Researcher: We're looking at a DUF4911 domain-containing protein from Bacteria, and at an antibody Fv meant to bind it. Residues are numbered sequentially along each chain, not in an antibody scheme.
Target sequence: MQLFHFIIRVPKEHSSFIYFQMEACEGLGFYSTLEFIPGQSFRDIDIKGPIEFKEETLDLLNGLKKSTKLEFLKDEVIIDS
Starting design, HC then LC: VH: QVQLVQSGAEVKKPGSSVKVSCKASGGTVKVRALSWVRQAPGQGLEWMGWILYRSGLANYAQKFQGRVIITADESSNTAYMELNSLKSEDTAVYYCAKIVARIDRSGGPGVYYYLDIWGQGTMVTVSS VL: DIVLTQTPLSLPVSLGDQASISCRSSQSLLNSNGNTYLHWYLQKPGQSPKLLIYKVSNRASGVPDRFSGSGSGTDFTLKISRVEAEDLGVYFCSQTLNYETVTFGAGTKLELK

A model of the two together, with the target as the first chain:
């Protein structure tokens, strides 16, 4: 089973915007916030899902670049055994 | 079909608190996000806040900031709205409503949302 | 703080009449992504509100085509081509322009003359 895997970086004040979009919408990948240091100005967000949801998830994330500084740190496909 | 079933009516004294529950049942669609909206007798709808079930992230209308706490328990499909320091003007029917969010491609990628399924309402009466 | 102003607050009708309800926003509801986030709800007597129209003109599932929504920017209209008894109640417009907050208009009561 193939999973898409993104890691994105956003300003911490915009992380809630990302969480709302990702969590409220059906048919997207699952996100979790990676570790951060107290006071850190950004959040790194791990996003994984079945490969068939990759295109819709990517479309959303690229669209959100209009509203927030969003940087891809990782874009890979992994095998879930 | 998903249904939202709220806890029963409550009568409260000024200065006390109320906690209203909202349980999702039926259907195959999981509730991911929920809003709370109240309606004073003979008045319009007043949005109070929303919550995301998995993360626990909540946001509140400015009017209620500091007095309202919205929580959710994903495992029991139940959300809660607690309103503190009650006043007579808090007398209202309190509704929970399911947030539907969709990716909109018609004008460009983005998310739109609205409240599609509402609970039956919980009457909270604040009187001395 | 986005304020939605509905007119009229009360709309007496006879069954079979056309009805028109206005909602005006204190600021444009056009998002930078090109979408407009104005919605309509109907609350029938003794019931919870139900979604009627989303994103200006899209009817929710099961909503008859006698309901139509239109408008742009700050000015929006809900029309009912032929009022039926089941359409009586209070109509609310609502906005979700920014994901963080929701506001409602004060409502328009559609009632029999």
């Amino acid at each position: 089973m193939q999973l898409f895997h993104f890691i994105i970086r956003v300003p911490k004040e915009h992380s809630s915007f990302i969480y709302f979009q990702m969590e409220a919408c059906e048919g997207l990948g699952f996100y979790s916030t990676l570790e951060f240091i107290p006071g850190q100005s950004f959040r790194d967000i791990d996003i994984k899902g079945p490969i068939e949801f990759k295109e819709e998830t990517l479309d959303l994330l690229n669209g959100l670049k209009k509203s927030t500084k969003l940087e891809f740190l990782k874009d890979e496909v992994i095998i879930d055994s | 079909q998903v249904q939202l079933v709220q806890s029963g009516a409550e009568v409260k004294k000024p200065g006390s608190s109320v906690k209203v529950s909202c349980k999702a049942s039926g259907g195959t669609v999981k509730v991911r996000a929920l809003s709370w909206v109240r309606q004073a007798p003979g008045q319009g709808l007043e949005w109070m806040g929303w919550i995301l079930y998995r993360s626990g992230l909540a946001n509140y209308a400015q009017k209620f900031q500091g007095r309202v706490i919205i929580t959710a328990d994903e495992s029991s499909n139940t959300a809660y709205m607690e309103l503190n320091s009650l006043k007579s003007e808090d007398t209202a029917v309190y509704y929970c409503a399911k947030i539907v969010a969709r990716i909109d491609r018609s004008g460009g990628p983005g998310v739109y949302y609205y409240l599609d399924i509402w609970g039956q309402g919980t009457m909270v009466t604040v009187s001395s | 703080d986005i304020v939605l102003t509905q007119t009229p607050l009360s709309l007496p009708v006879s069954l079979g009449d056309q009805a028109s309800i206005s909602c005006r926003s204190s600021q444009s509801l056009l998002n930078s992504n090109g979408n407009t986030y104005l919605h309509w709800y109907l609350q029938k007597p003794g019931q919870s509100p139900k979604l009627l129209i989303y994103k200006v003109s899209n009817r929710a599932s099961g909503v008859p085509d006698r309901f139509s929504g239109s408008g742009s920017g700050t000015d929006f209209t809900l029309k009912i081509s032929r009022v039926e008894a089941e359409d009586l109640g209070v109509y609310f417009c609502s906005q979700t322009l920014n994901y963080e907050t929701v506001t409602f208009g004060a409502g328009t009561k559609l009632e029999l003359k």
How does the starting design sit?

Modeller: Mostly on its HC. In CDR2, Trp50 and Leu52 lie against target Phe20, while Tyr53, Arg54 and Ser55 hydrogen-bond to target Glu23. In CDR3, Ile103 touches target Leu28, Glu56 and Leu60, Arg105 forms salt bridges with target Glu56 and Asp59, and Tyr113 covers Phe20. The LC adds Tyr99, in its CDR3, against target Ser16, Phe17 and Phe20. Everything here, structures and binding outcomes alike, is estimated by computation; nothing has been measured.

Researcher: The first candidate combines HC p.Ile103Arg with LC p.Tyr99Asp and LC p.Glu100Ser. What happens?

Modeller: Computed binding goes up, and all three mutations enter the reference. HC Arg103 keeps Leu28 and Leu60 and gains a salt bridge with target Glu56, a likely benefit of placing positive charge beside an acid. LC Asp99 keeps only Phe17, losing Ser16, Phe20 and a hydrogen bond to the Phe17 backbone. LC residue 100 has no steady contact before or after. The gain belongs to the trio; no single mutation can claim it.

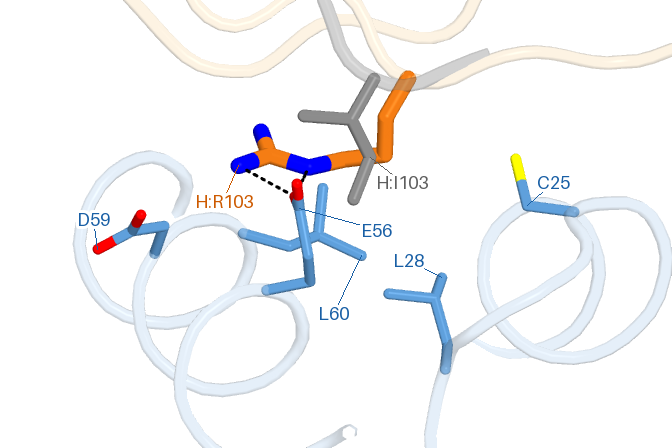
HC p.Ile103Arg near target Leu28, Glu56 and Leu60, with the old side chain in gray, the new one in orange and the target's residues in blue. Here and below, any dashes link polar atoms that lie close in one sampled model; the text counts only contacts that most of the models share.

Researcher: Next, three HC mutations: p.Arg32Lys in CDR1, p.Ser55Asn in CDR2 and p.Arg102Met in CDR3.

Modeller: Computed binding drops sharply, so the reference stands. There, Arg32 hydrogen-bonds to the backbone of target Glu23 and touches Ala24 and Glu26. Ser55 hydrogen-bonds to Glu23 through its own backbone, and its side chain bonds to Glu23 and Tyr31. Arg102 only grazes Cys25. The candidate has no dependable predicted placement, so its new contacts can't be read, and nothing shows which mutation does the harm.

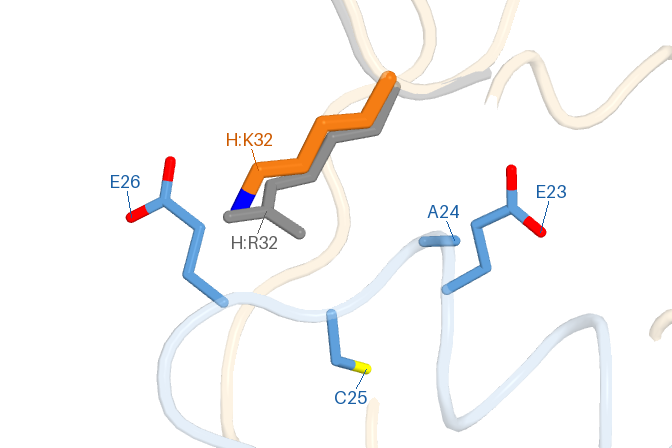
HC p.Arg32Lys, laid onto the earlier design's pose, near target Glu23, Ala24 and Glu26.

Researcher: And HC p.Ala101Pro, alone, in CDR3?

Modeller: That one is strongly unfavorable: computed binding goes far down, and alanine stays. Ala101 rests on target Ala24 and Cys25. Proline is bulkier, which may not suit so close a contact, but that is inference; the candidate has no reliable placement to check it against.

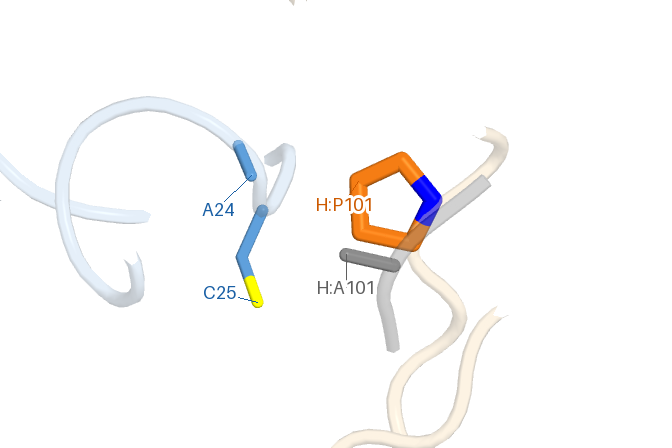
HC p.Ala101Pro, laid onto the earlier design's pose, beside target Ala24 and Cys25.

Researcher: Staying in HC CDR3, what about p.Gly108Leu together with p.Val111Leu?

Modeller: Down, though not drastically, in computed binding; neither mutation is kept. Leu111 holds the same target residues as Val111, Gln21 and Cys25, and residue 108 merely brushes Lys66 either way. Elsewhere, HC Arg32 loses its hydrogen bond to the Glu23 backbone and HC Pro109 loses Gly63. Possibly the added bulk disturbs these neighbors without earning contacts of its own. The two mutations can't be separated.

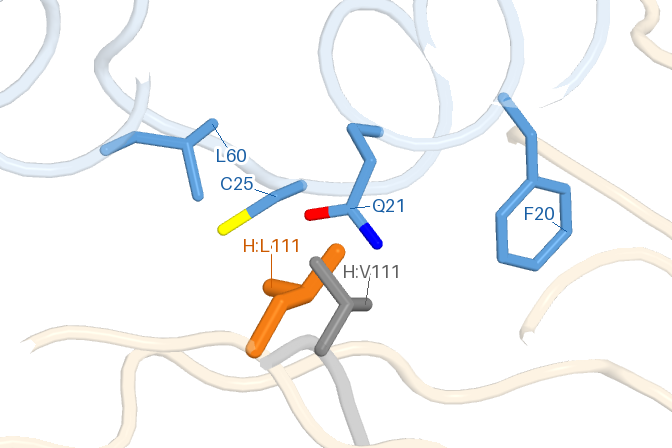
HC p.Val111Leu near target Gln21 and Cys25.

Researcher: Now a single HC CDR3 mutation, p.Pro109Arg.

Modeller: Computed binding goes up, and Arg109 joins the reference. Proline touches target Gly63; arginine instead lies against Asp59 and forms a salt bridge with it. Since this is the only mutation, the predicted gain is its own, and opposite charges meeting is the likely reason.

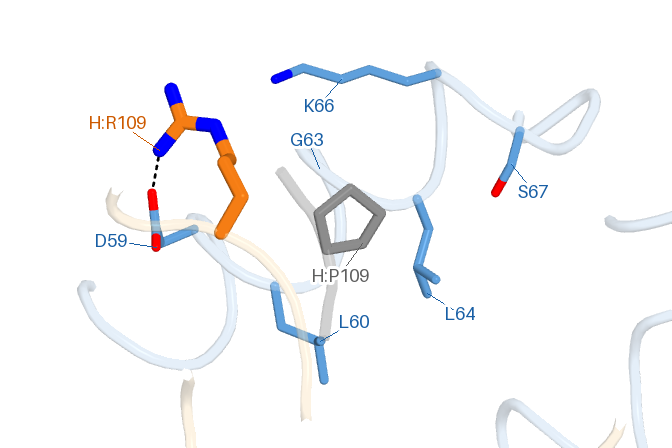
HC p.Pro109Arg near target Asp59 and Gly63.

Researcher: The next candidate carries HC p.Ser55Lys, HC p.Tyr113Asp and LC p.Ser100Thr.

Modeller: It suffers a large fall in computed binding, and the reference is unchanged. In the reference, HC Ser55 hydrogen-bonds to target Glu23 through both backbone and side chain, HC Tyr113 covers Phe20, and LC Ser100 now touches Phe17 and Phe20. The candidate's own contacts are too uncertain to read. A charged aspartate is a poor match for aromatic Phe20, which may contribute, but the three mutations arrive together.

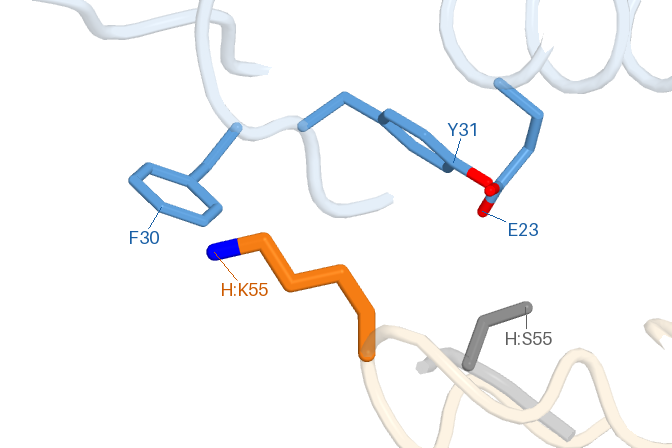
HC p.Ser55Lys near target Glu23 and Tyr31.

Researcher: In HC CDR2, then: p.Trp50Tyr with p.Arg54Leu.

Modeller: Computed binding goes down a long way, and both original residues remain. Trp50 lies on target Phe20. Arg54 does more: its backbone hydrogen-bonds to Glu23, its side chain hydrogen-bonds to the Tyr31 backbone, and it also touches Glu23 and Phe30. Leucine has no polar group to replace that side-chain bond, a plausible part of the loss. With no trustworthy placement for the pair, tyrosine's share stays unknown.

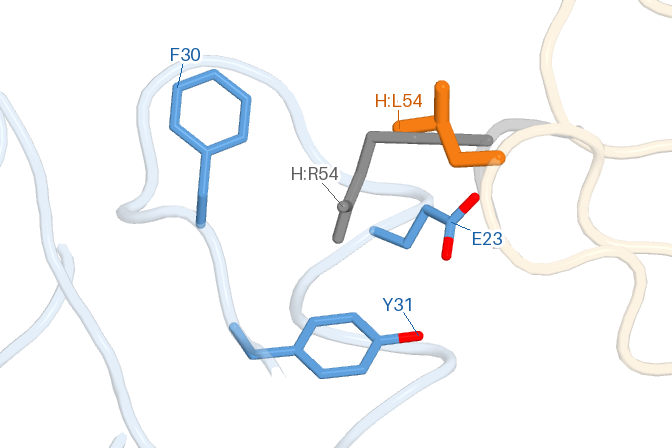
HC p.Arg54Leu, laid onto the earlier design's pose, near target Glu23, Phe30 and Tyr31.

Researcher: HC p.Arg105Tyr is alone in the next candidate. What does Arg105 do by this point?

Modeller: Computed binding goes down, by a moderate amount, so arginine stays for now. Arg105 no longer has a steady target contact in the reference. Tyr105 gains one, touching and hydrogen-bonding to Glu56, and HC Arg103 adds a hydrogen bond to the Glu56 backbone. Against that, LC Ser100 loses Phe17. On balance the contacts don't explain the decline.

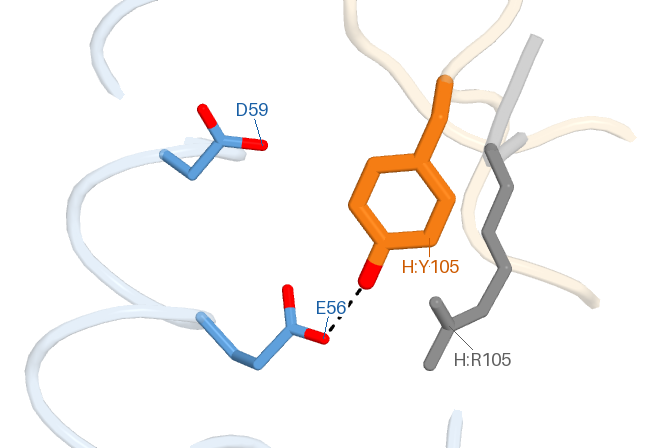
HC p.Arg105Tyr near target Glu56 and Asp59.

Researcher: Three more on the HC: p.Arg32His, p.Arg103Lys and p.Gly108Lys.

Modeller: The result is a steep decline in computed binding, and none is adopted. In the reference, Arg103 has salt bridges with both target Glu56 and Asp59 and also touches Leu60. Lys103 keeps only Glu56, through contact and a hydrogen bond to its backbone. His32 barely reaches Glu23, Ala24 and Glu26, where arginine had a hydrogen bond and firmer contact. Lys108 just brushes target Lys66, a like charge. HC Leu57 picks up Ser16, which doesn't compensate. Losing the salt bridges probably matters, though the blame is shared.

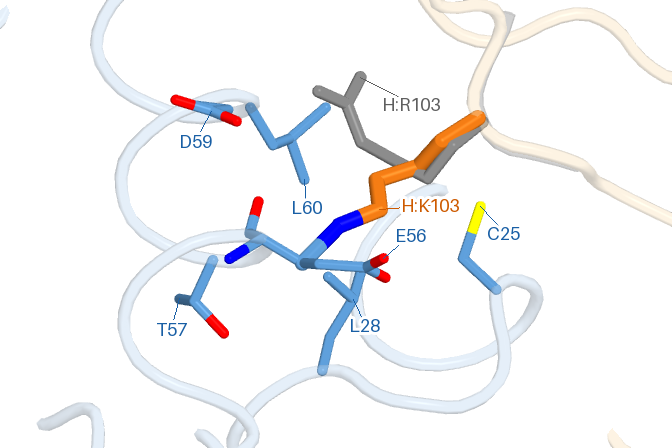
HC p.Arg103Lys near target Glu56, Asp59 and Leu60.

Researcher: HC p.Arg105Tyr returns, this time paired with HC p.Ile99Tyr, also in CDR3.

Modeller: Computed binding goes up, and both mutations enter the reference. Tyr99 stays on target Phe20, as Ile99 did, but now sets one aromatic ring near another. Tyr105 again touches and hydrogen-bonds to Glu56, and HC Leu57 gains Tyr31. Because p.Arg105Tyr alone lowers computed binding from the same reference, adding p.Ile99Tyr appears to tip the balance. Tyr99 without Tyr105 remains untested.

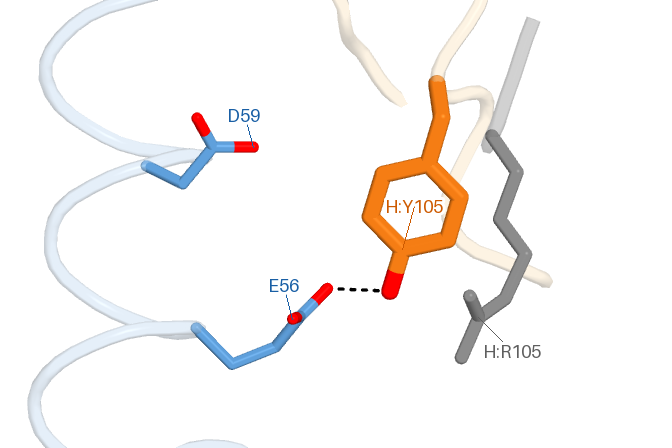
HC p.Arg105Tyr, from the candidate that also carries p.Ile99Tyr, near target Glu56 and Asp59.

Researcher: What if HC p.Arg103Ile is combined with LC p.Ser100Ala?

Modeller: Computed binding goes far down, leaving the reference as it is. Ile103 keeps contact with target Glu56 but loses Asp59, Leu60 and both salt bridges, which an uncharged side chain can't form. LC Ala100 keeps Phe20 and loses Phe17. HC Ala33 newly touches Phe20 and LC Asp99 touches Phe17, while HC Leu57 lets go of Tyr31. The missing charge is a likely factor, but the LC mutation isn't tested separately.

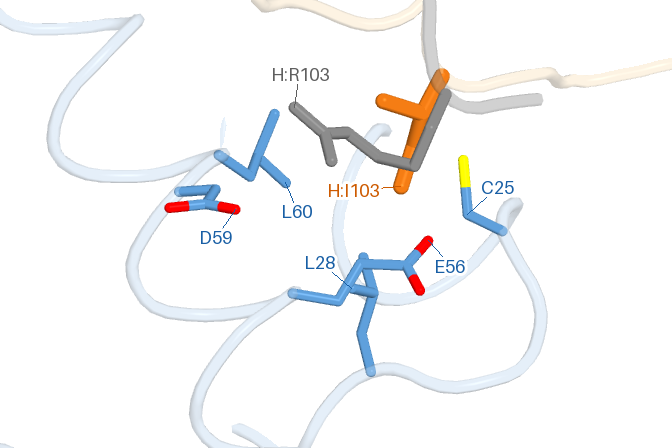
HC p.Arg103Ile near target Glu56, Asp59 and Leu60.

Researcher: Back to HC position 109, with p.Arg109Gln.

Modeller: Computed binding holds about level, so the reference keeps arginine. Gln109 gives up the salt bridge and contact with target Asp59 and rests on Gly63 instead; HC Ala101 also loses Cys25. That salt bridge therefore looks helpful rather than essential, perhaps because glutamine is polar too.

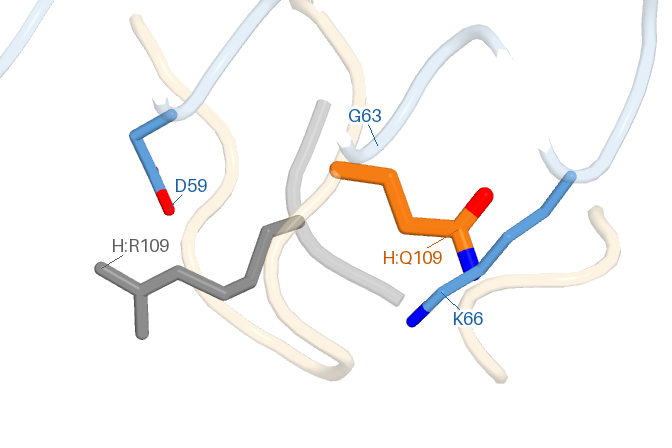
HC p.Arg109Gln near target Asp59 and Gly63.

Researcher: HC p.Tyr113Leu, on its own?

Modeller: It brings a severe loss of computed binding, and tyrosine stays. Tyr113 covers target Phe17 and Phe20. Leucine is greasy but not aromatic, which may be why it can't stand in between those rings. The candidate's placement is too uncertain to show its actual contacts.

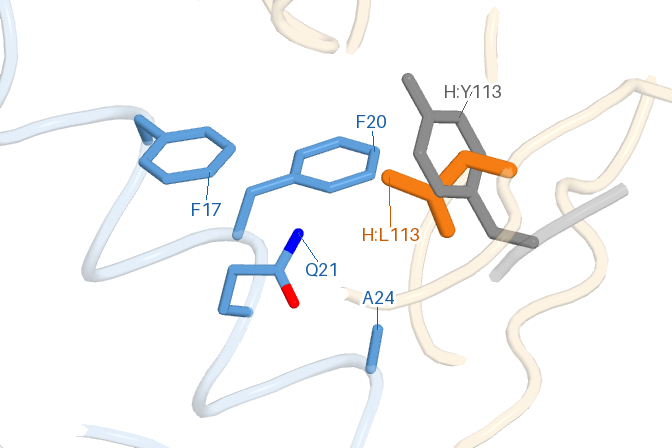
HC p.Tyr113Leu near target Phe17 and Phe20.

Researcher: HC p.Leu52Met, in CDR2, looks like a gentle swap. Is it?

Modeller: Not by these predictions: computed binding goes down by a large margin, and Leu52 is retained. It touches target Tyr19, Phe20 and Glu23. Methionine is also hydrophobic, so the known contacts don't explain so big a drop, and no dependable placement exists to clarify it.

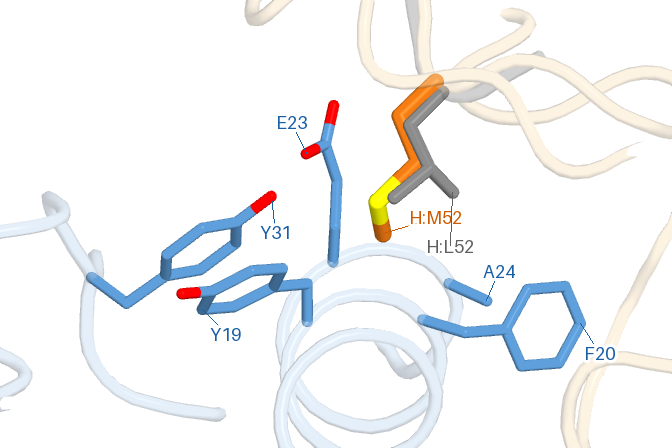
HC p.Leu52Met, laid onto the earlier design's pose, near target Tyr19, Phe20 and Glu23.

Researcher: On the LC, p.Ser100Met alone.

Modeller: Computed binding falls heavily, and serine remains. Ser100 sits against target Phe17 and Phe20. Serine is small and polar, and methionine is neither, which may be the trouble; its new contacts can't be read with confidence.

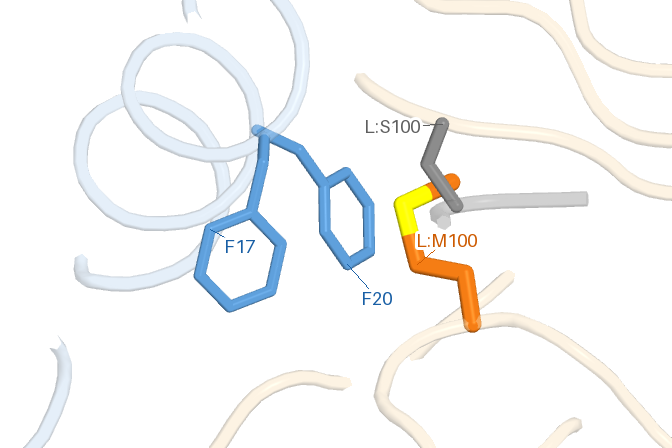
LC p.Ser100Met near target Phe17 and Phe20.

Researcher: And HC p.Tyr99Asp with HC p.Arg103Leu?

Modeller: Far down again in computed binding, with neither mutation kept. The reference has Tyr99 on target Phe20, and Arg103 on Glu56, Asp59 and Leu60 with salt bridges to both acids. Asp99 would put charge against an aromatic ring, and Leu103 can't form a salt bridge. Either could hurt; the pair doesn't say which dominates, and the candidate lacks a clear placement.

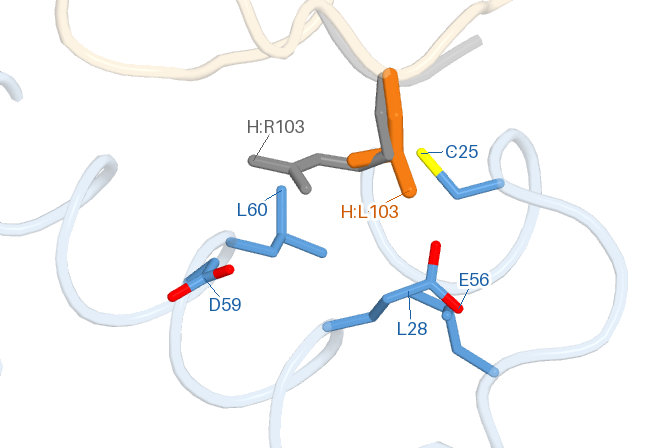
HC p.Arg103Leu near target Glu56, Asp59 and Leu60.

Researcher: So which design is the overall best?

Modeller: The reference that gained HC Tyr99 and Tyr105. It also carries HC Arg103 and Arg109, plus LC Asp99 and Ser100, and its computed binding is far above the starting design's.
Final design, HC then LC: VH: QVQLVQSGAEVKKPGSSVKVSCKASGGTVKVRALSWVRQAPGQGLEWMGWILYRSGLANYAQKFQGRVIITADESSNTAYMELNSLKSEDTAVYYCAKYVARRDYSGGRGVYYYLDIWGQGTMVTVSS VL: DIVLTQTPLSLPVSLGDQASISCRSSQSLLNSNGNTYLHWYLQKPGQSPKLLIYKVSNRASGVPDRFSGSGSGTDFTLKISRVEAEDLGVYFCSQTLNDSTVTFGAGTKLELK

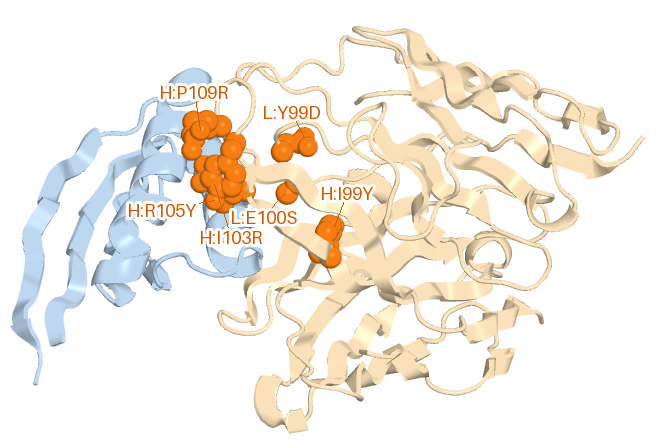
The whole final complex, with the target in pale blue, the binder in pale orange and the side chains that differ from the start as orange spheres.

Researcher: What does this target want from a binder?

Modeller: The predictions favor three things. First, aromatic cover over target Phe17 and Phe20. HC Tyr113 is the clearest case, since leucine alone fails there; Tyr99 helps alongside Tyr105, and Trp50 is best left alone. Leu52 belongs to this patch too, and even methionine is poorly tolerated.

Second, positive charge facing target Glu56 and Asp59. Arginine is the favored residue at HC 103: lysine, isoleucine and leucine all appear in candidates that fall far, though always with other mutations. At HC 109, arginine beats proline, and glutamine does about as well. Tyr105 is favored only together with Tyr99.

Third, hydrogen bonding around target Glu23 and Tyr31. HC Tyr53, Arg54 and Ser55 supply it and are worth preserving, as is Arg32 beside them, although changes there were tested only in combination.

Keep side chains small at HC 101, where proline fails, and small and polar at LC 100, where methionine fails. Avoid acids facing the phenylalanines from HC 99 or 113, and extra bulk at HC 108 and 111, remembering that those warnings come from combined mutations.